The target is the ABC-type transport auxiliary lipoprotein component domain-containing protein from Rhodobacterales.

Target sequence: MAFPTRRAVLPWLMLLPGCATLTALDGAARPLPTYDLIPVPGGQGRRRGVALAVVLPSATAALRTDRILVRPDPLSVAYLPEARWSDEVPSLVQSLVVRSIAGTDRLGYVGPAEGGPTPDVALLLRIDAFEAQPITGGEGLASRVSIAATLIRDRDQALLSSRTFAGSAVSQTDDAQTVVAAFQAALDGVLPALSDWTAARV

Starting nanobody, numbered sequentially along the chain: QVQLQESGGGLVQAGGSLRLSCTTSGFIFDFKYLSWFRQAPGEEREFVGRIRAFTGATRYADSVKGRFTISRDNAKNTFYLQMNSLKTEDTAVYYCAALFRITKRDYWGQGTQVTVSS

A model of the two together, with the target as the first chain:
């Protein structure tokens, strides 16, 4: 029967005791492979001197996480155990939207509302879906994105426009890499549509 | 730390039905596959079927297609093997197994005997 020896291997570092102790420590603290998503700007056009602030999106508590949400049935929430996003979903979406709209070059300023200048227009976002769900009869998951967007003129708080943007794409397997690629494919439709809509209405 | 426990084995007449259960101490969505295997005396362990934990997609060995059905109850951390139209050739110890998604490690139950009499 082999027992780990603490003293012989690391004179200046402590090894964790025993296999059972390592197992007990690992569950919640292990770093996970981290995935990012890429902004997708809308069409380019004439720059206007409008300052746009993107407010941190609202979302349910299930989405205020850096975990990848899976909805195995309509009333259940789970998360992919082997992966996470590069940021919490509201912050991740805010960054993608800011960078996608800025990439049109049609506004004078686009940035997060936090710590930015007083805007001419605020973009409010509500994340209604940012989740993967099973496909009937399939091995993969459908990655679904749905974002409700509202434009408010800052000067008088007038509602300028409101619209929901939704997209979906199917992964070939339920492995994290393919699910993340399907999220990107869904965003390839959502981000340019949201960006074009925003730029046209500010 | 993850433990699997089979139940529901026993003696049944040919043509009959039996349902096996496998309960896991772990959260069912921590696994990629939930599987059934069987082993007859003097034989190698044989794949029977599996279900993907997230999608519910199933796959079966040719020898049991159309007769056996795998399902799961996510709230109970349990999955099932429904065996219909049983044959004497189905006599074996049946094992449940689960593949952990993060480590790719397999966990196995202790097995339950199924005996099909003519």

All structures and binding changes here are computed predictions, not measurements.

## Trial 1

Arg52, in the binder's CDR2, forms salt bridges with target Glu139 and Asp174. What does p.Arg52Leu do?

Prediction: The edit is expected to help, and the variant becomes the parent for further edits. Leu52 still rests against Glu139, while binder Lys32 and Arg50 take over the bridges to Asp174 and Glu139, respectively. A neutral side chain may free these acids for other partners.

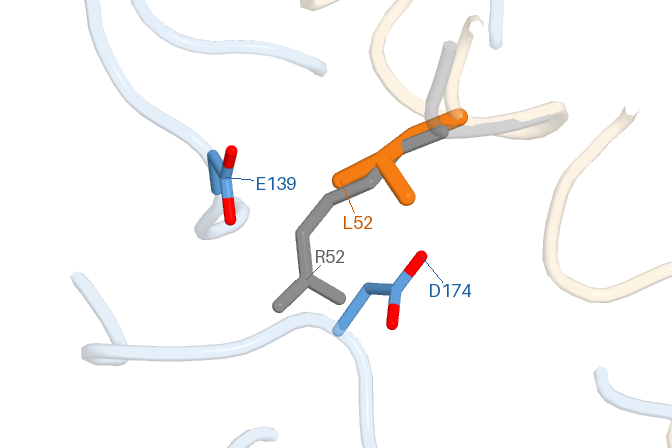
The p.Arg52Leu edit, with the old side chain gray, the new one orange, and target Glu139 and Asp174 blue. Here and below, any dashes link polar atoms that lie close in one sampled model; only those that persist from model to model count as bonds in the text.

## Trial 2

Binder Lys32 pairs with target Asp174 and Asp175, Phe54 lies against Val70, Leu80 and Pro81, and Ala57 touches Glu139. How does p.Lys32Leu + p.Phe54Trp + p.Ala57Asn fare?

Prediction: Predicted binding is far weaker, and the parent stays. No reliable binding position emerges. Lost salt bridges or an oversized ring could be responsible.

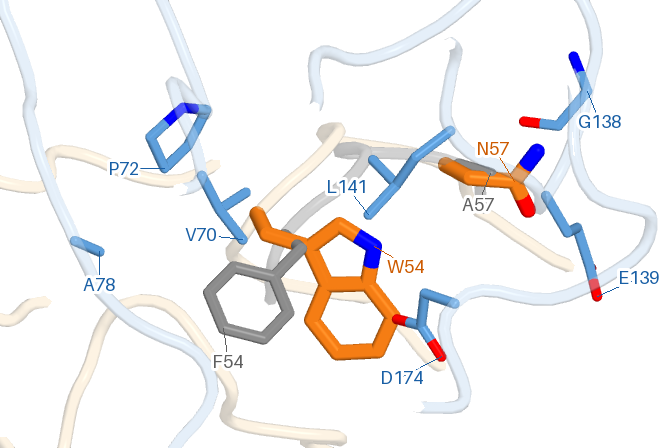
The p.Phe54Trp + p.Ala57Asn edits overlaid on the parent's pose, near target Val70, Glu139 and Leu141.

## Trial 3

Arg101, in CDR3, touches target Pro81, bridges to Glu82 and Asp174, and hydrogen-bonds to the Asp174 backbone. What follows from p.Arg101Lys?

Prediction: The edit is predicted to diminish binding sharply and is dropped. The binder's placement becomes uncertain. In this parent, arginine's reach and multiple hydrogen-bond donors may matter beyond its charge.

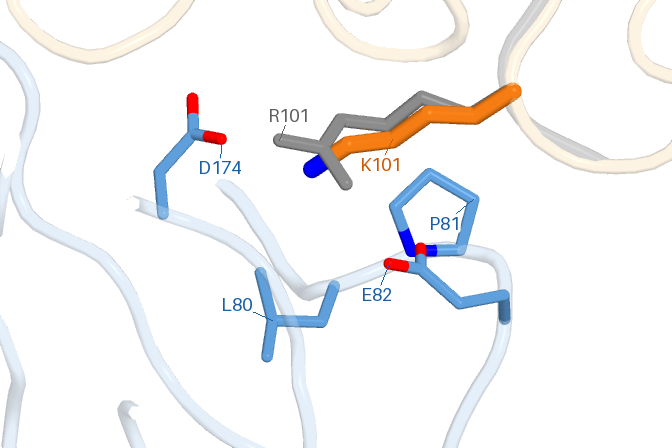
The p.Arg101Lys edit on the parent's pose, with target Pro81, Glu82 and Asp174.

## Trial 4

Binder Asp30 grazes target Pro81, and Arg50 pairs with target Glu139. What is the effect of p.Asp30Val + p.Arg50Asn?

Prediction: The pair is computed to be highly unfavorable and is discarded. Without a dependable complex, the cause is unclear, though both edits remove a charge at the interface.

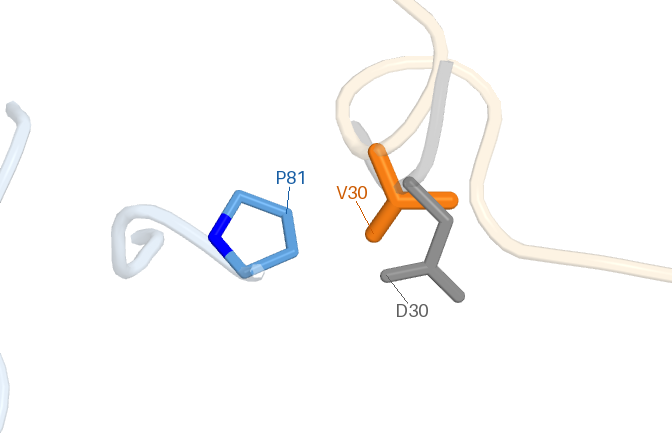
The p.Asp30Val edit on the parent's pose, beside target Pro81.

## Trial 5

Binder Ala57 touches target Glu139, Ile102 touches target Pro81, and Phe100 has no consistent partner. Does p.Ala57Tyr + p.Phe100Asp + p.Ile102Val help or hurt?

Prediction: The set is predicted to boost binding and carries forward. The binder shifts: Tyr57 spans target Gly137, Gly138 and Glu139, and Val102 meets Pro81 and Glu82. Binder Asp100 makes no steady contact, and Arg50 loses its bridge. Broader packing may contribute, but no single edit can be credited.

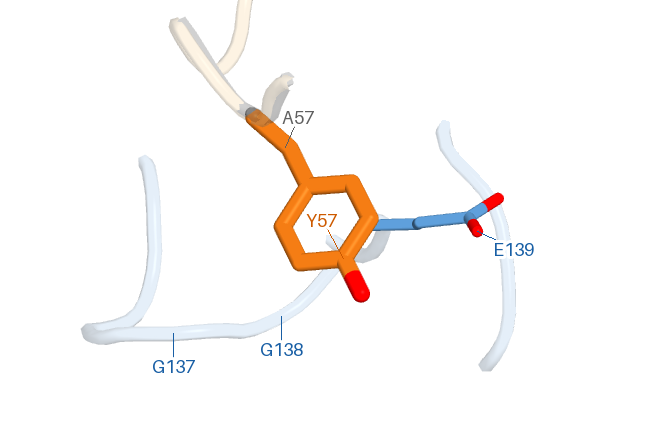
The p.Ala57Tyr edit near target Gly137, Gly138 and Glu139, with the old binder laid onto the new pose.

## Trial 6

Binder Leu52 contacts target Glu139, Phe54 covers Val70, Leu80 and Pro81, and Thr55 meets Leu141. What happens with p.Leu52Asn + p.Phe54Ala + p.Thr55Lys?

Prediction: This variant is expected to be a much weaker binder, so the parent stands. It cannot be placed with confidence. Removing the phenyl ring from a hydrophobic patch is one plausible cause.

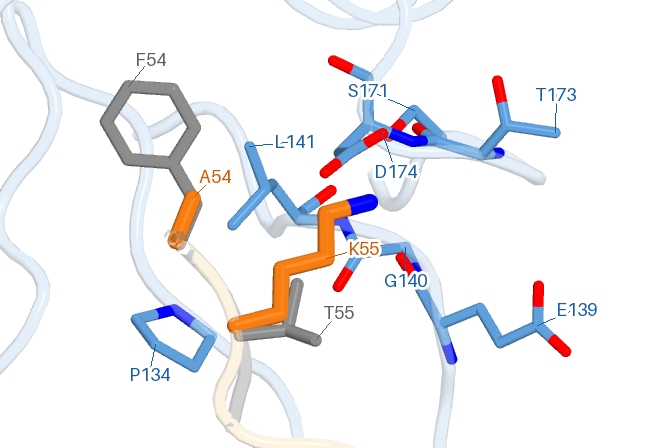
The p.Phe54Ala + p.Thr55Lys edits on the parent's pose, near target Glu139, Leu141 and Asp174.

## Trial 7

Binder Thr55 touches target Leu141, while Arg101 engages target Pro81, Glu82 and Asp174. How does p.Thr55Ser + p.Arg101Lys fare?

Prediction: Predicted binding is stronger, and both edits are kept. Ser55 hydrogen-bonds to the target's Glu139 backbone. Lys101 retains the Glu82 bridge and the Asp174 backbone bond, but not the Asp174 bridge. Binder Phe54 adds target Tyr79 and Leu141, and framework Asn74 hydrogen-bonds to target Asp73.

Lysine alone is unfavorable in trial 3, so its effect seems to depend on its surroundings. The smaller serine may leave Phe54 room to reach Leu141.

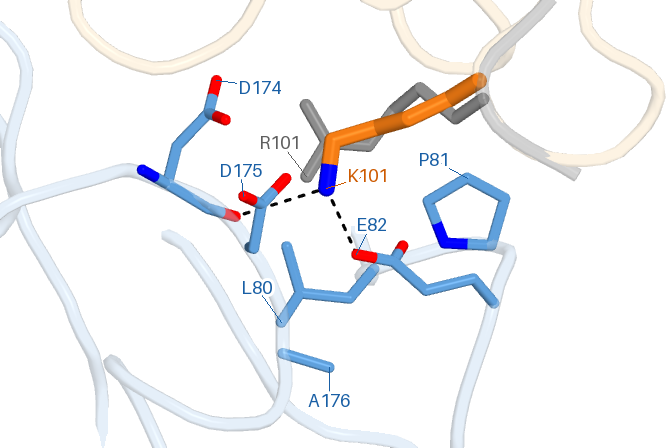
The p.Arg101Lys edit with target Pro81, Glu82 and Asp174.

## Trial 8

Binder Leu52 touches target Glu139, Phe54 sits among Val70, Tyr79, Leu80, Pro81 and Leu141, and Lys101 engages Pro81, Glu82 and Asp174. What does p.Leu52Arg + p.Phe54Leu + p.Lys101Arg do?

Prediction: The combination is expected to hurt greatly and is set aside. In a shifted pose, Leu54 leaves the hydrophobic patch for target Asp174. Both arginines bridge to that aspartate, and binder Lys32 no longer does. The added bridges apparently cannot offset these losses.

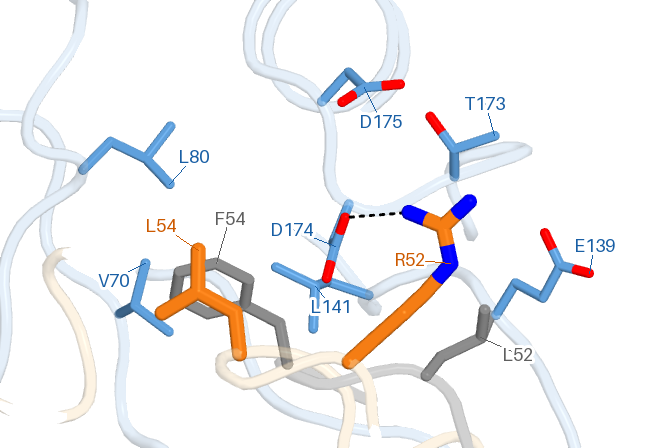
The p.Leu52Arg + p.Phe54Leu edits with target Val70, Leu80, Glu139 and Asp174.

## Trial 9

Phe29, in CDR1, lies against target Pro72 and Ala78, and binder Leu52 and Ser55 contact target Glu139. What follows from p.Phe29His + p.Leu52Val + p.Ser55Gly?

Prediction: These edits are predicted to diminish binding steeply, and none is kept. The modelled complex is unreliable. Reduced hydrophobic contact or loss of the serine hydroxyl might each contribute.

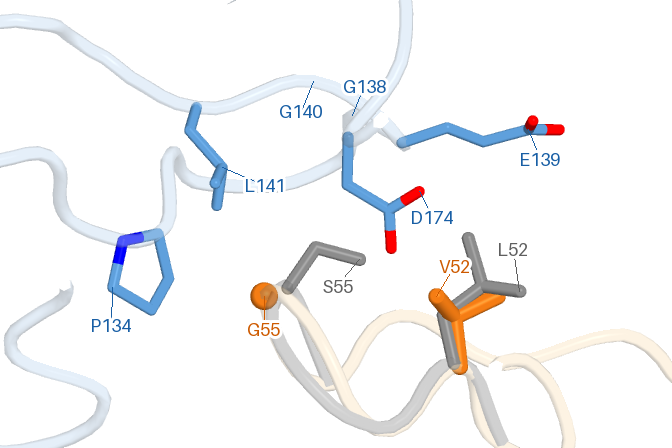
The p.Leu52Val + p.Ser55Gly edits on the parent's pose, near target Glu139, Gly140 and Leu141.

## Trial 10

Binder Leu52 rests against target Glu139. Does p.Leu52Lys help or hurt?

Prediction: Predicted binding is much weaker, so leucine stays. Lys52 bridges to target Glu139 and Asp174, and binder Phe27 reaches Ala78. However, binder Lys32 loses target Asp174, Phe54 loses Tyr79, and Lys101 packs less against Glu82. As with arginine, a positive charge here seems to compete with Lys32.

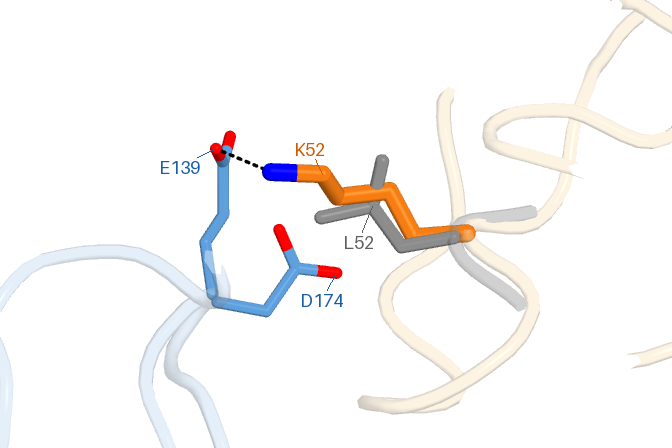
The p.Leu52Lys edit with target Glu139 and Asp174.

## Trial 11

Binder Lys101 touches target Pro81, pairs with Glu82 and bonds to the Asp174 backbone, while binder Tyr107 has no lasting contact. What is the effect of p.Lys101Tyr + p.Tyr107Trp?

Prediction: The pair is computed to be strongly unfavorable and is dropped. Tyr101 keeps only Pro81, and Trp107 finds no partner. Binder Phe54 and Val102 lose target Leu141 and Pro81, respectively. Removing a positive charge beside two acids is the likeliest cause.

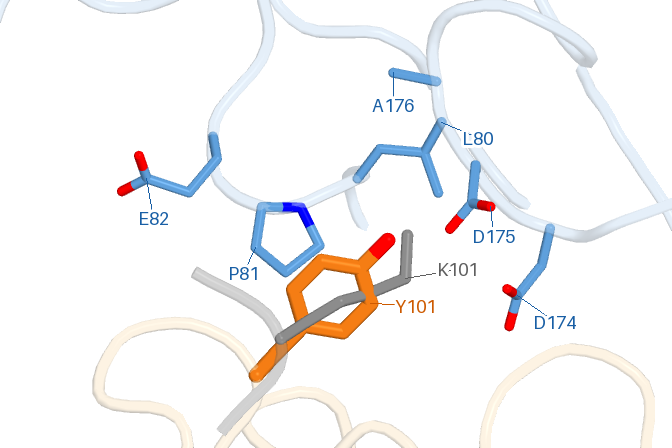
The p.Lys101Tyr edit with target Pro81, Glu82 and Asp174.

## Trial 12

Binder Tyr57 lies along target Gly137, Gly138 and Glu139. What happens with p.Tyr57Ala?

Prediction: Predicted binding is essentially unchanged, and the parent keeps tyrosine. The binder shifts, Ala57 touches only Glu139, and binder Arg50 regains its bridge to that residue. The bridge may compensate for the lost packing.

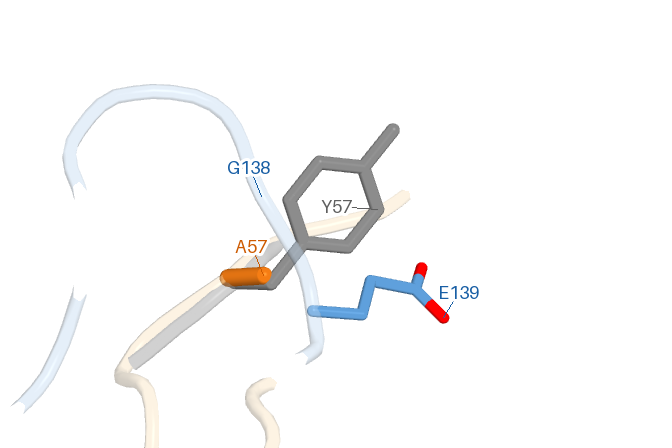
The p.Tyr57Ala edit near target Gly138 and Glu139, with the old binder laid onto the new pose.

## Trial 13

Binder Ser55 touches target Glu139 and hydrogen-bonds to its backbone. How does p.Ser55Asp fare?

Prediction: It is expected to hurt severely, so serine remains. No convincing arrangement of the two proteins appears. The new carboxylate is probably repelled by Glu139.

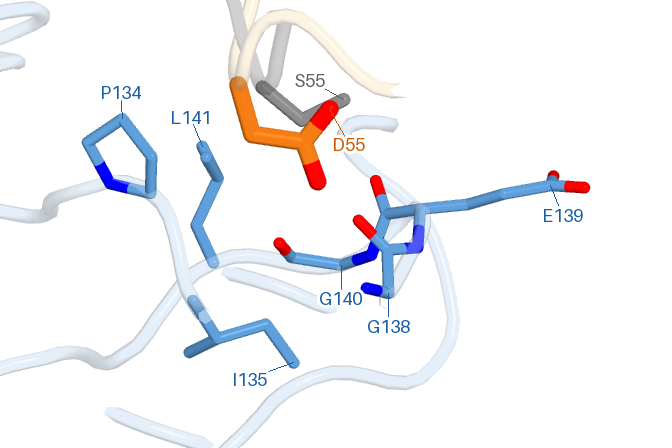
The p.Ser55Asp edit on the parent's pose, near target Glu139, Gly140 and Leu141.

## Trial 14

Arg105, in CDR3, leans on target Thr23. What does p.Arg105Glu do?

Prediction: The variant is expected to be a stronger binder and becomes the parent. Glu105 has no persistent target partner, so the contacts do not explain the gain.

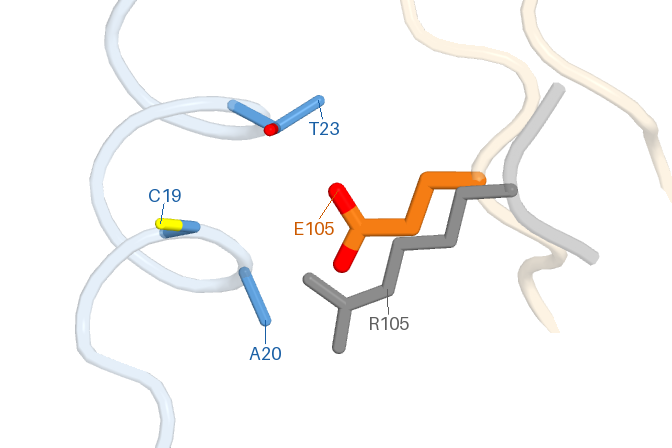
The p.Arg105Glu edit with target Cys19, Ala20 and Thr23.

## Trial 15

Lys32, in CDR1, bridges to target Asp174 and Asp175. What follows from p.Lys32Arg?

Prediction: The edit is computed to be very unfavorable, and lysine is retained. The binding position becomes doubtful. Since the charge is preserved, the bulkier guanidinium group may fit poorly beside these aspartates.

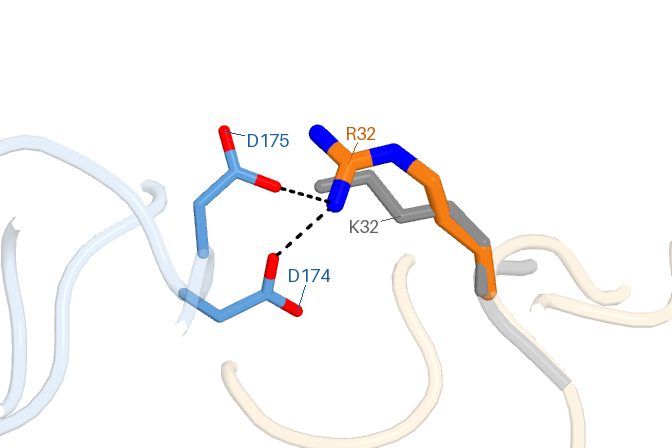
The p.Lys32Arg edit with target Asp174 and Asp175.

## Trial 16

Binder Asp30 brushes target Pro81, Leu52 contacts Glu139, and Val102 meets Pro81 and Glu82. Does p.Asp30Ser + p.Leu52Arg + p.Val102Ser help or hurt?

Prediction: Predicted binding is far weaker, and the parent is unchanged. There is no trustworthy complex to inspect. Arg52 may again compete with binder Lys32, and Ser102 offers less hydrophobic surface, but the effects cannot be separated.

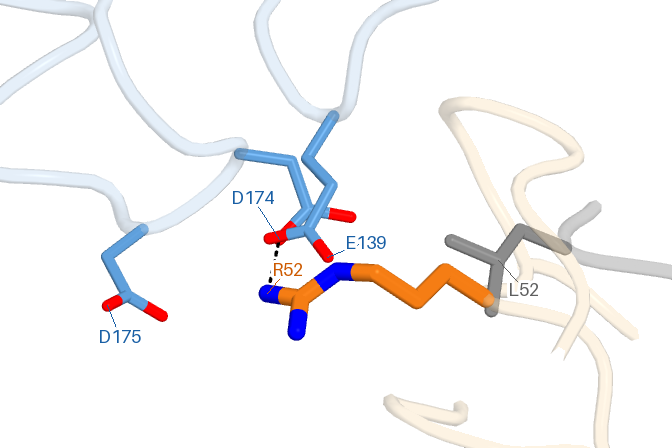
The p.Leu52Arg edit with target Glu139, Asp174 and Asp175.

## What the target wants

The best design comes from trial 14 and is expected to be a far stronger binder than the start. It carries p.Arg52Leu + p.Thr55Ser + p.Ala57Tyr + p.Phe100Asp + p.Arg101Lys + p.Ile102Val + p.Arg105Glu.

Final sequence: QVQLQESGGGLVQAGGSLRLSCTTSGFIFDFKYLSWFRQAPGEEREFVGRILAFSGYTRYADSVKGRFTISRDNAKNTFYLQMNSLKTEDTAVYYCAALDKVTKEDYWGQGTQVTVSS

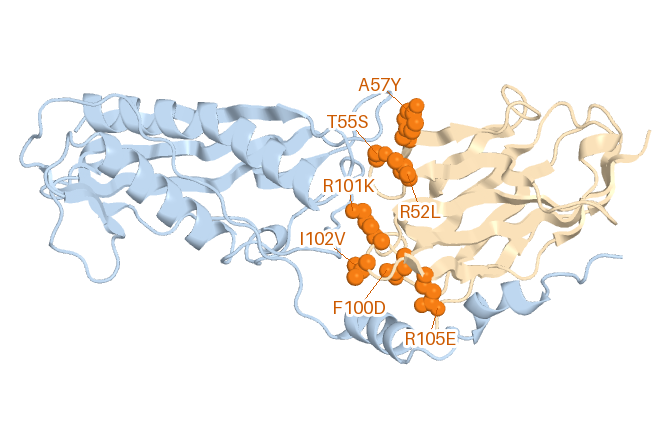
The final complex, with the target pale blue, the binder pale orange, and side chains that differ from the start as orange spheres.

The predictions favor hydrophobic packing against the target's loops. Binder Phe54 covers target Val70, Tyr79, Leu80, Pro81 and Leu141, supported by Phe29 against Pro72 and Ala78 and by Val102 against Pro81 and Glu82. None of these binder positions is edited alone, so their importance is inferred.

They also favor precisely placed positive charge on the binder: lysine at 32 for target Asp174 and Asp175, and lysine or arginine at 101, depending on context, for target Glu82 and Asp174. Beside target Glu139, they favor neutral binder residues, with leucine at 52 and a small hydroxyl side chain at 55. Binder position 57 accepts tyrosine or alanine, and glutamate is preferred to arginine at 105.

The predictions argue against a positive charge at binder position 52, an acid at 55 and, less certainly, replacing Phe54. They also warn against treating lysine and arginine as interchangeable, or adding a salt bridge that displaces an existing one.